Client: How does a nanobody grip a site that mixes greasy side chains, charged groups and exposed backbone? My target is Protein enhancer of rudimentary.

Target sequence: MSHTILLVQPGARPETRTYCDYESVNECMEGVCKIYEEHLKRRNPNTPTITYDISQLFDFIDTLIDISCLVYQKSTNTYAPYNKDWIKEKIYVLLRQAAFSPNA

Starting nanobody: QVQLVETGGGLVQPGGSLRLSCTASGFTFSDHAMRWVRQAPGKGLEWLSGILNSVRLATYADSVKGRFTISRDNAKNTLYLQMNSLQPDDTAVYFCAADSSYDGSGLESIDGLDYWGQGTQVTVSS

The predicted pose of the binder on its target:
């Protein structure tokens, strides 16, 4: 498990920058999904539960001015930075493992 | 005792719609990713759709994308599959399945196997 810090700038103004920290990369990727779910709730207040697919999530991620994360590296006691494409890949892996795993 | 019970199957005309439900008991539903799988007569199992446990991110097989929608209500311990524009090839027994993995706090599967329902028959025929 690696402590992970998510960094998000949703809009052009610098004061929209925020961060959240998580106990693991997987929890961070779920956190990214939850950001999109809050966006959906604001845009669809009469539909409190909305299911979405990965293409909708990735389109949303592409609307953000910036998104990245810092992942703790025990071997060096430092945080390594990862970009939007890495985040998208990890969300895809998480979804594939949960949805398709024939042995789990 | 773990149970998954599918309901909502039946006979429907081509182009019609059905909504399947899968009600869970005997385990913590919200800790499990959920799946729909079907078996057509004389065929193997075909994975259709999956949805994560704590978020509403879902994925679909190409054969059903755009026609089927997976959803869940964790407060009701129920998984759903909305099936639209049904075709004769959709005739099958439909199963729900739960991933037996722990949530993010656990490292070990409780029993090492997915939980499965008994299935519900869907027949698309004029």
């Amino acid at each position: 498990m690696s402590h992970t810090i998510l960094l998000v700038q949703p809009g052009a103004r610098p004061e929209t920058r925020t961060y959240c920290d998580y106990e693991s990369v997987n929890e961070c990727m779920e956190g990214v999904c939850k950001i999109y779910e809050e966006h959906l709730k604001r845009r669809n207040p009469n539909t409190p539960t909305i299911t979405y697919d990965i293409s909708q999530l990735f389109d949303f991620i592409d609307t953000l001015i910036d998104i990245s994360c810092l992942v703790y590296q025990k071997s060096t006691n430092t945080y390594a930075p990862y970009n939007k494409d890495w985040i998208k890949e990890k969300i895809y892996v998480l979804l594939r493992q949960a949805a398709f795993s024939p042995n789990a | 005792q773990v149970q998954l019970v599918e309901t909502g199957g039946g006979l429907v005309q081509p182009g019609g719609s059905l909504r399947l439900s899968c009600t869970a008991s005997g385990f913590t539903f919200s800790d499990h990713a959920m799946r729909w799988v079907r078996q057509a007569p004389g065929k193997g199992l075909e994975w259709l759709s999956g949805i994560l446990n704590s978020v509403r991110l879902a994925t679909y097989a190409d054969s059903v994308k755009g026609r089927f929608t997976i959803s869940r209500d964790n407060a009701k311990n129920t998984l759903y599959l909305q099936m639209n524009s049904l075709q004769p090839d959709d005739t099958a027994v439909y199963f729900c399945a739960a991933d037996s993995s722990y949530d993010g706090s656990g490292l070990e599967s409780i029993d090492g196997l997915d939980y499965w329902g008994q299935g519900t028959q869907v027949t698309v025929s004029s």

Consultant: It has to cover the grease without stranding polar groups. Every structure and outcome here comes from a prediction, not from an experiment. Numbering is sequential along each chain, with no antibody scheme.

Client: What does V55Y do in the binder's CDR2?

Consultant: Val55 rests against target Cys33, Lys34 and Glu37. With tyrosine, predicted binding is reduced, and no reliable pose emerges. The ring is probably too large to sit against this helix.

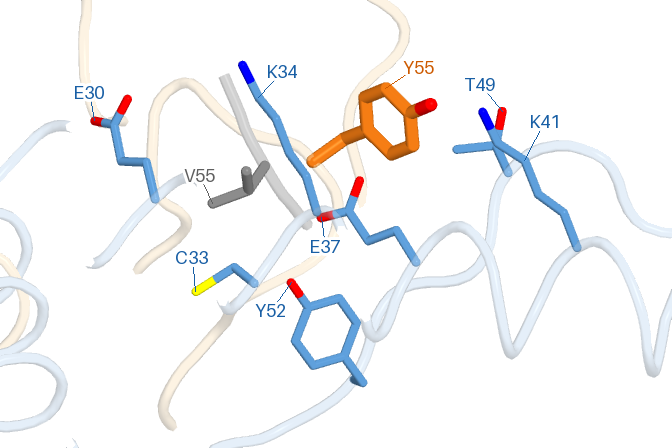
V55Y laid onto the earlier pose near target Cys33, Lys34 and Glu37, with the old side chain gray, the new one orange and target residues blue. Each close-up shows one of several predicted models, with close polar atoms joined by dashes; the discussion ignores those that don't recur across predictions.

Client: And R35Y with G50E?

Consultant: In CDR1, Arg35 touches target Ala99 and hydrogen-bonds to its backbone, while Gly50 of CDR2 grazes it. The mutant scores below the start and cannot be placed confidently. A lost hydrogen bond or a crowded glutamate could be responsible.

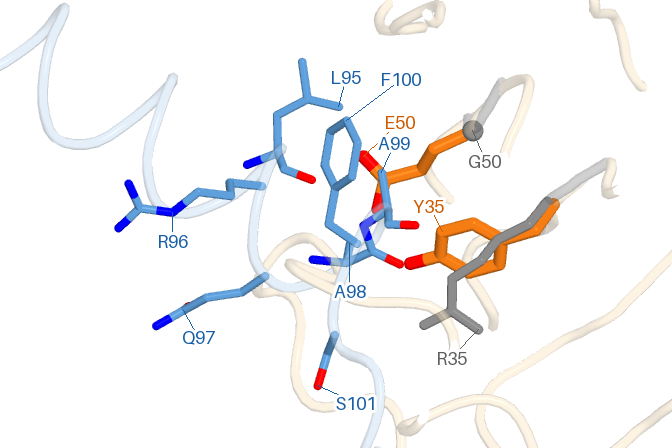
R35Y and G50E laid onto the earlier pose near target Ala98, Ala99 and Phe100.

Client: What about L52F?

Consultant: Leu52 of CDR2 lies against target Leu94 and Leu95. Phenylalanine is predicted to impair binding, leaving the pose uncertain. Both side chains are hydrophobic, so shape is the likelier problem.

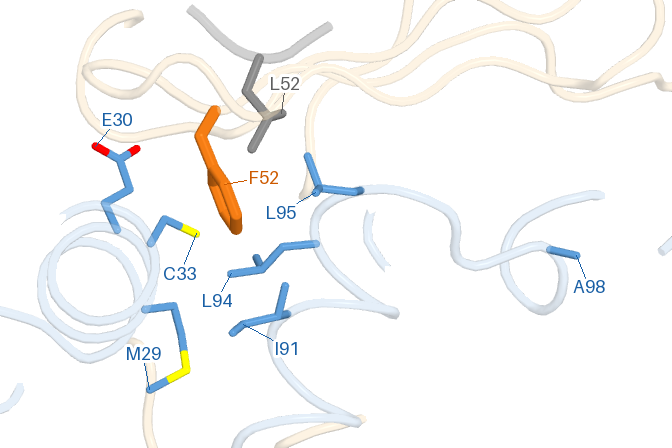
L52F beside target Leu94 and Leu95.

Client: How does V55R fare?

Consultant: It replaces the valine on target Cys33, Lys34 and Glu37, and underperforms in silico, with no dependable pose. Arginine could in principle pair with that glutamate, but its length may spoil a close fit.

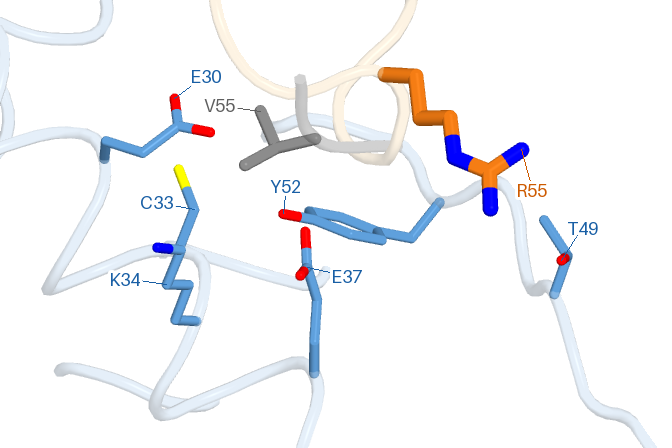
V55R beside target Cys33, Lys34 and Glu37.

Client: And V55K?

Consultant: The same valine contacts are at stake. Predicted binding is weaker, and the placement is again unresolved. Together, these substitutions suggest that the helix prefers a compact, nonpolar partner.

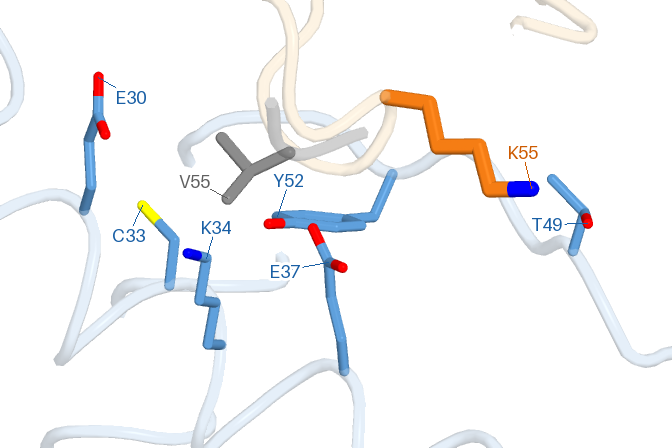
V55K laid onto the earlier pose near target Cys33, Lys34 and Glu37.

Client: What happens with I51S plus D114W?

Consultant: Ile51 of CDR2 only brushes target Thr51, as Asp114 of CDR3 does target Ser101. The pair scores below the start, without a trustworthy pose. Such faint contacts do not explain why.

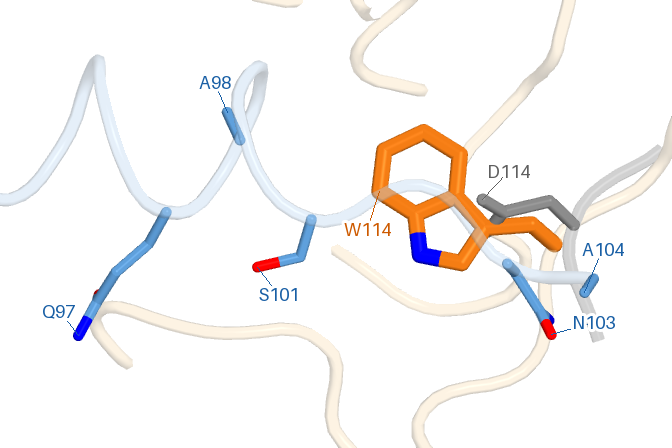
D114W near target Ser101 and Asn103.

Client: And L57A with D114Y?

Consultant: Binder Leu57 nestles among target Tyr52, Asp53, Ile54 and Leu95, while binder Asp114 skims target Ser101. Predicted binding is reduced, and no clear pose results. Alanine plausibly leaves a hydrophobic gap, though the tyrosine may contribute.

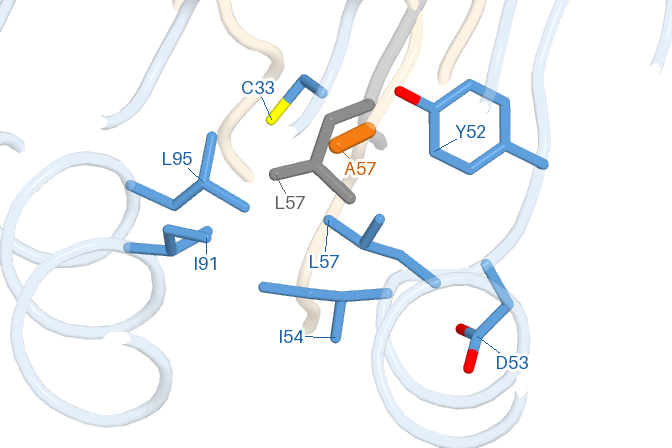
L57A among target Tyr52, Asp53, Ile54 and Leu95.

Client: What about I51L alone?

Consultant: The isoleucine hardly reaches target Thr51. Its isomer underperforms in silico and gives no convincing pose. Perhaps isoleucine's branching supports the shape of CDR2, but the contacts cannot tell us.

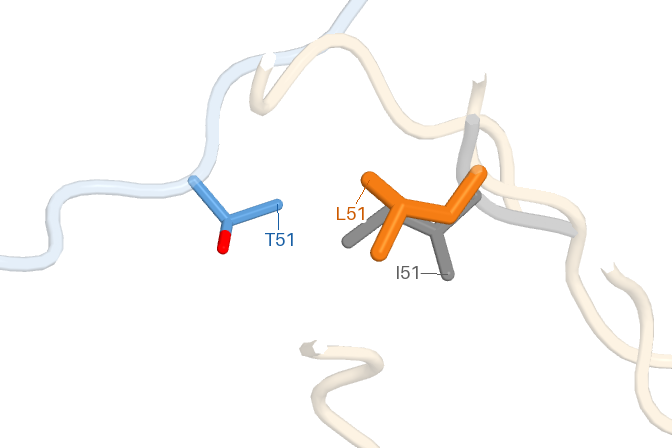
I51L near target Thr51.

Client: How about S54R with S105I?

Consultant: Binder Ser54 hydrogen-bonds to target Glu30, and Ser105 of CDR3 has no consistent partner. Predicted binding is greatly improved, making this the best design so far. Arg54 forms a salt bridge with that glutamate, and Ile105 meets target Ala99. The pose shifts, with binder Leu107 replacing binder Thr59 against target Leu95. Charge pairing is an attractive explanation, but neither mutation is tested alone.

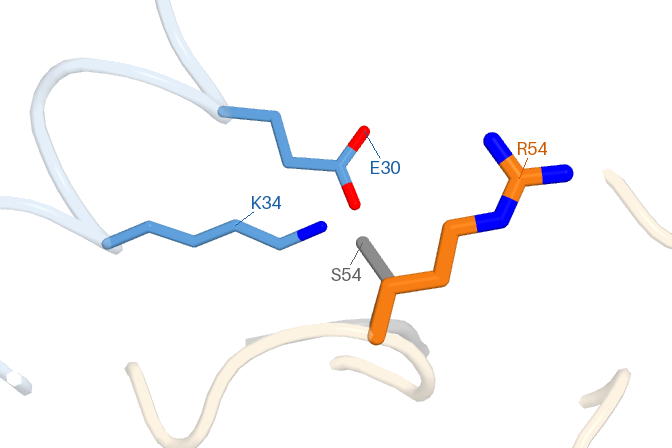
S54R beside target Glu30 and Lys34.

Client: On that background, what does E108W do?

Consultant: Glu108 of CDR3 makes a salt bridge with target Arg96. Tryptophan is predicted to impair binding. It leans on target Leu95 and Arg96, and binder Thr59 regains that leucine, but the added packing apparently cannot replace the charge pair.

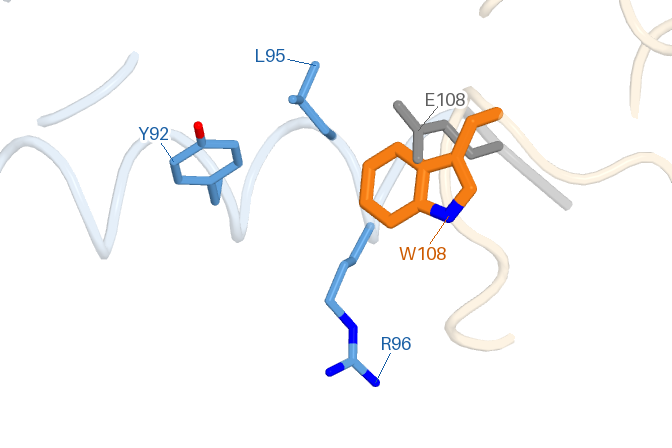
E108W beside target Tyr92, Leu95 and Arg96.

Client: And S100T with I105G?

Consultant: Binder Ser100 has no lasting contact, while binder Ile105 touches target Ala99. This mutant outperforms the best design so far in silico, so both mutations carry forward. Thr100 stays unengaged, and Gly105 just grazes target Ala98. Binder Arg56 trades packing against target Thr49 for Glu37, and binder Thr59 returns to target Leu95. Glycine may let CDR3 settle more comfortably, although the threonine could also matter.

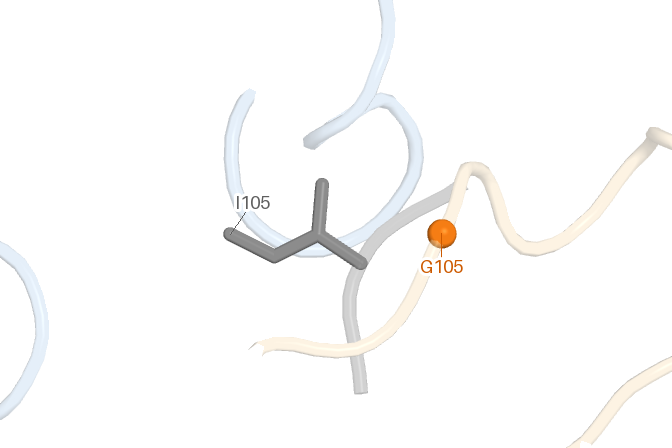
I105G with the old binder laid onto the new pose and no target residue close enough to draw.

Client: What about L52F together with R56Q?

Consultant: Binder Leu52 now touches target Leu95. Binder Arg56 lies against target Glu37 and Tyr52, hydrogen-bonding to both through its backbone. Predicted binding is weaker. Yet Gln56 keeps those bonds and adds one to target Thr51, Phe52 reaches target Leu94 as well, and binder Gly106 gains a backbone bond with target Gln97. These gains leave the loss unexplained, though L52F alone also scores below its parent.

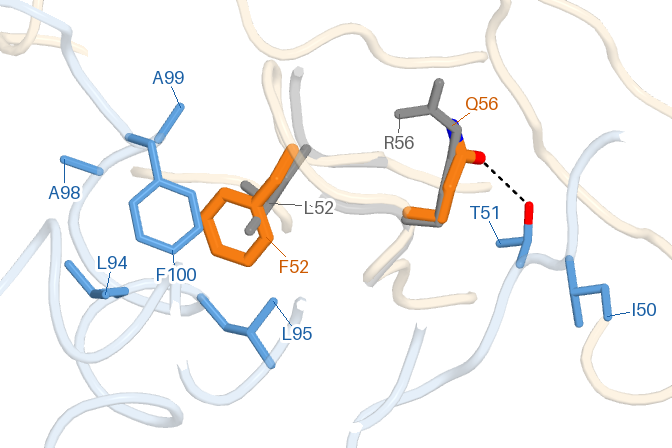
R56Q and L52F near target Thr51, Leu94 and Leu95.

Client: How does G105L compare?

Consultant: Binder Gly105 makes only glancing contact with target Ala98. The mutant scores far below the best design so far. Leucine finds no steady partner, and the pose shifts. Binder Arg35 and Trp47 gain contacts along target Ala98 to Phe100, but binder Leu107 loses its packing and backbone bond with target Leu95. This loop arrangement may favor glycine's flexibility, even though an earlier design accommodates isoleucine.

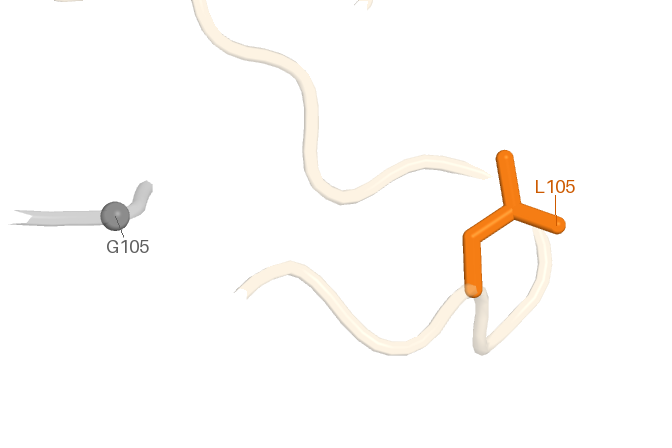
G105L with the old binder laid onto the new pose and no target residue within drawing range.

Client: And D103T with L107F?

Consultant: Binder Asp103 has no regular contact, whereas Leu107 holds target Leu95 through packing and a backbone bond. Predicted binding is sharply reduced. The binder shifts, Phe107 merely brushes target Asn26 and Gln97, and Thr103 remains unengaged. Losing the leucine anchor is the likely cause, though the pair does not isolate it.

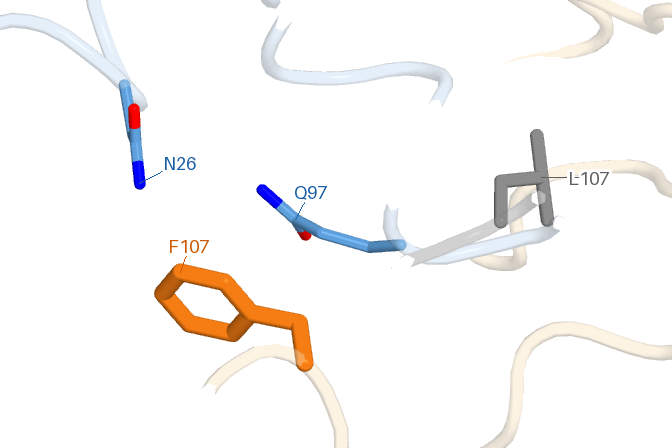
L107F near target Asn26 and Gln97, with the old binder laid onto the new pose.

Client: What does G106V do?

Consultant: Binder Gly106 lightly touches target Leu95, Gln97 and Ala98. Predicted binding is essentially unchanged, so glycine stays. Valine settles against target Arg96 while binder Leu52 loses target Leu95, and the two effects may cancel.

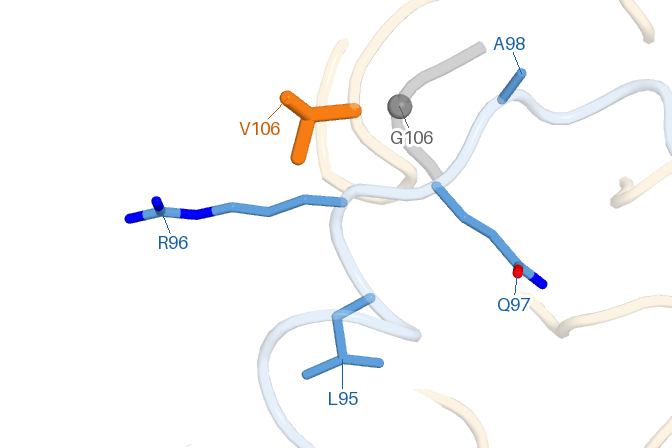
G106V beside target Leu95, Arg96, Gln97 and Ala98.

Client: And R56Y?

Consultant: Binder Arg56 rests on target Glu37 and Tyr52, with its backbone bonded to each. Predicted binding is stronger, and this becomes the best design so far. Tyr56 preserves both bonds and packs against target Ile50 instead, a nonpolar surface that may suit an aromatic ring.

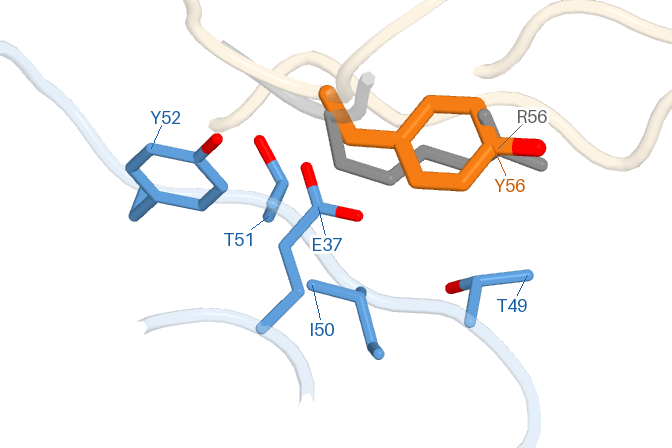
R56Y near target Glu37, Ile50 and Tyr52.

Client: What about A58H?

Consultant: Binder Ala58 pairs backbone to backbone with target Tyr52. Histidine underperforms badly in silico, with no credible pose. Where two backbones run so close, there is probably little room for a ring.

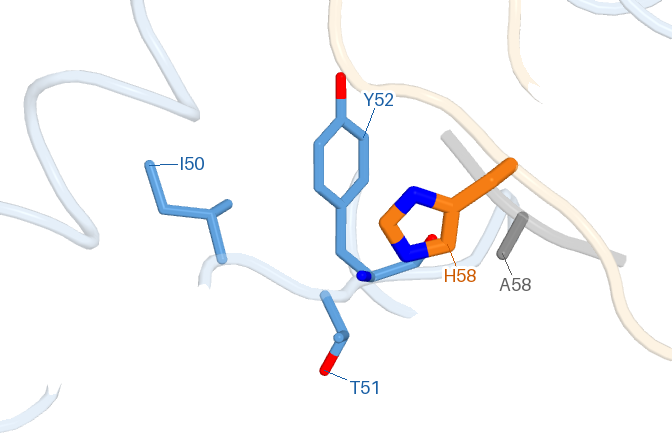
A58H beside target Ile50, Thr51 and Tyr52.

Client: Which design ranks highest overall?

Consultant: The one carrying S54R, R56Y, S100T and S105G relative to the start. Its predicted binding is far stronger, and its interface is modelled with confidence.

Final sequence: QVQLVETGGGLVQPGGSLRLSCTASGFTFSDHAMRWVRQAPGKGLEWLSGILNRVYLATYADSVKGRFTISRDNAKNTLYLQMNSLQPDDTAVYFCAADTSYDGGGLESIDGLDYWGQGTQVTVSS

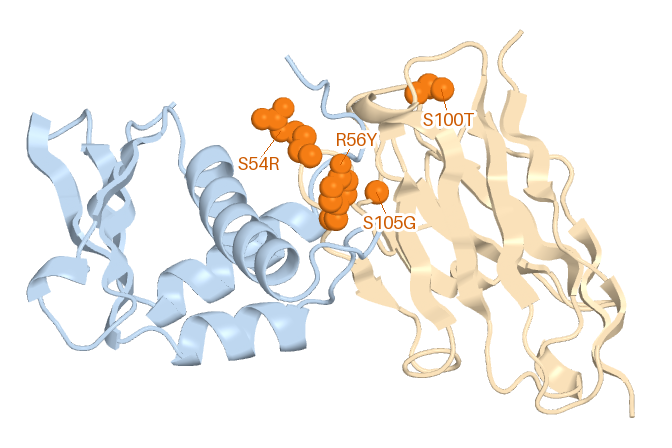
The whole final complex, with the target pale blue, the binder pale orange and side chains that differ from the start as orange spheres.

Client: So what does this target want from a binder?

Consultant: The predictions favor an interface built around CDR2. They place arginine at binder position 54 opposite target Glu30, a compact valine at 55 against the helix, and tyrosine at 56 on target Ile50. Binder leucines at 52 and 57 cover the hydrophobic patch of target Leu94, Leu95 and Ile54, while the backbone at binder positions 56 and 58 pairs with target Tyr52.

In CDR3, they favor Leu107 on target Leu95, glutamate at 108 and flexible glycine at 105. Asp31 and His32 of CDR1 also meet target Phe100, though no mutant tests them. The predictions argue against long or bulky side chains at binder position 55, rings at 52, 58 and 108, leucine at 51 or 105, and, less certainly, replacing the leucines at 57 and 107.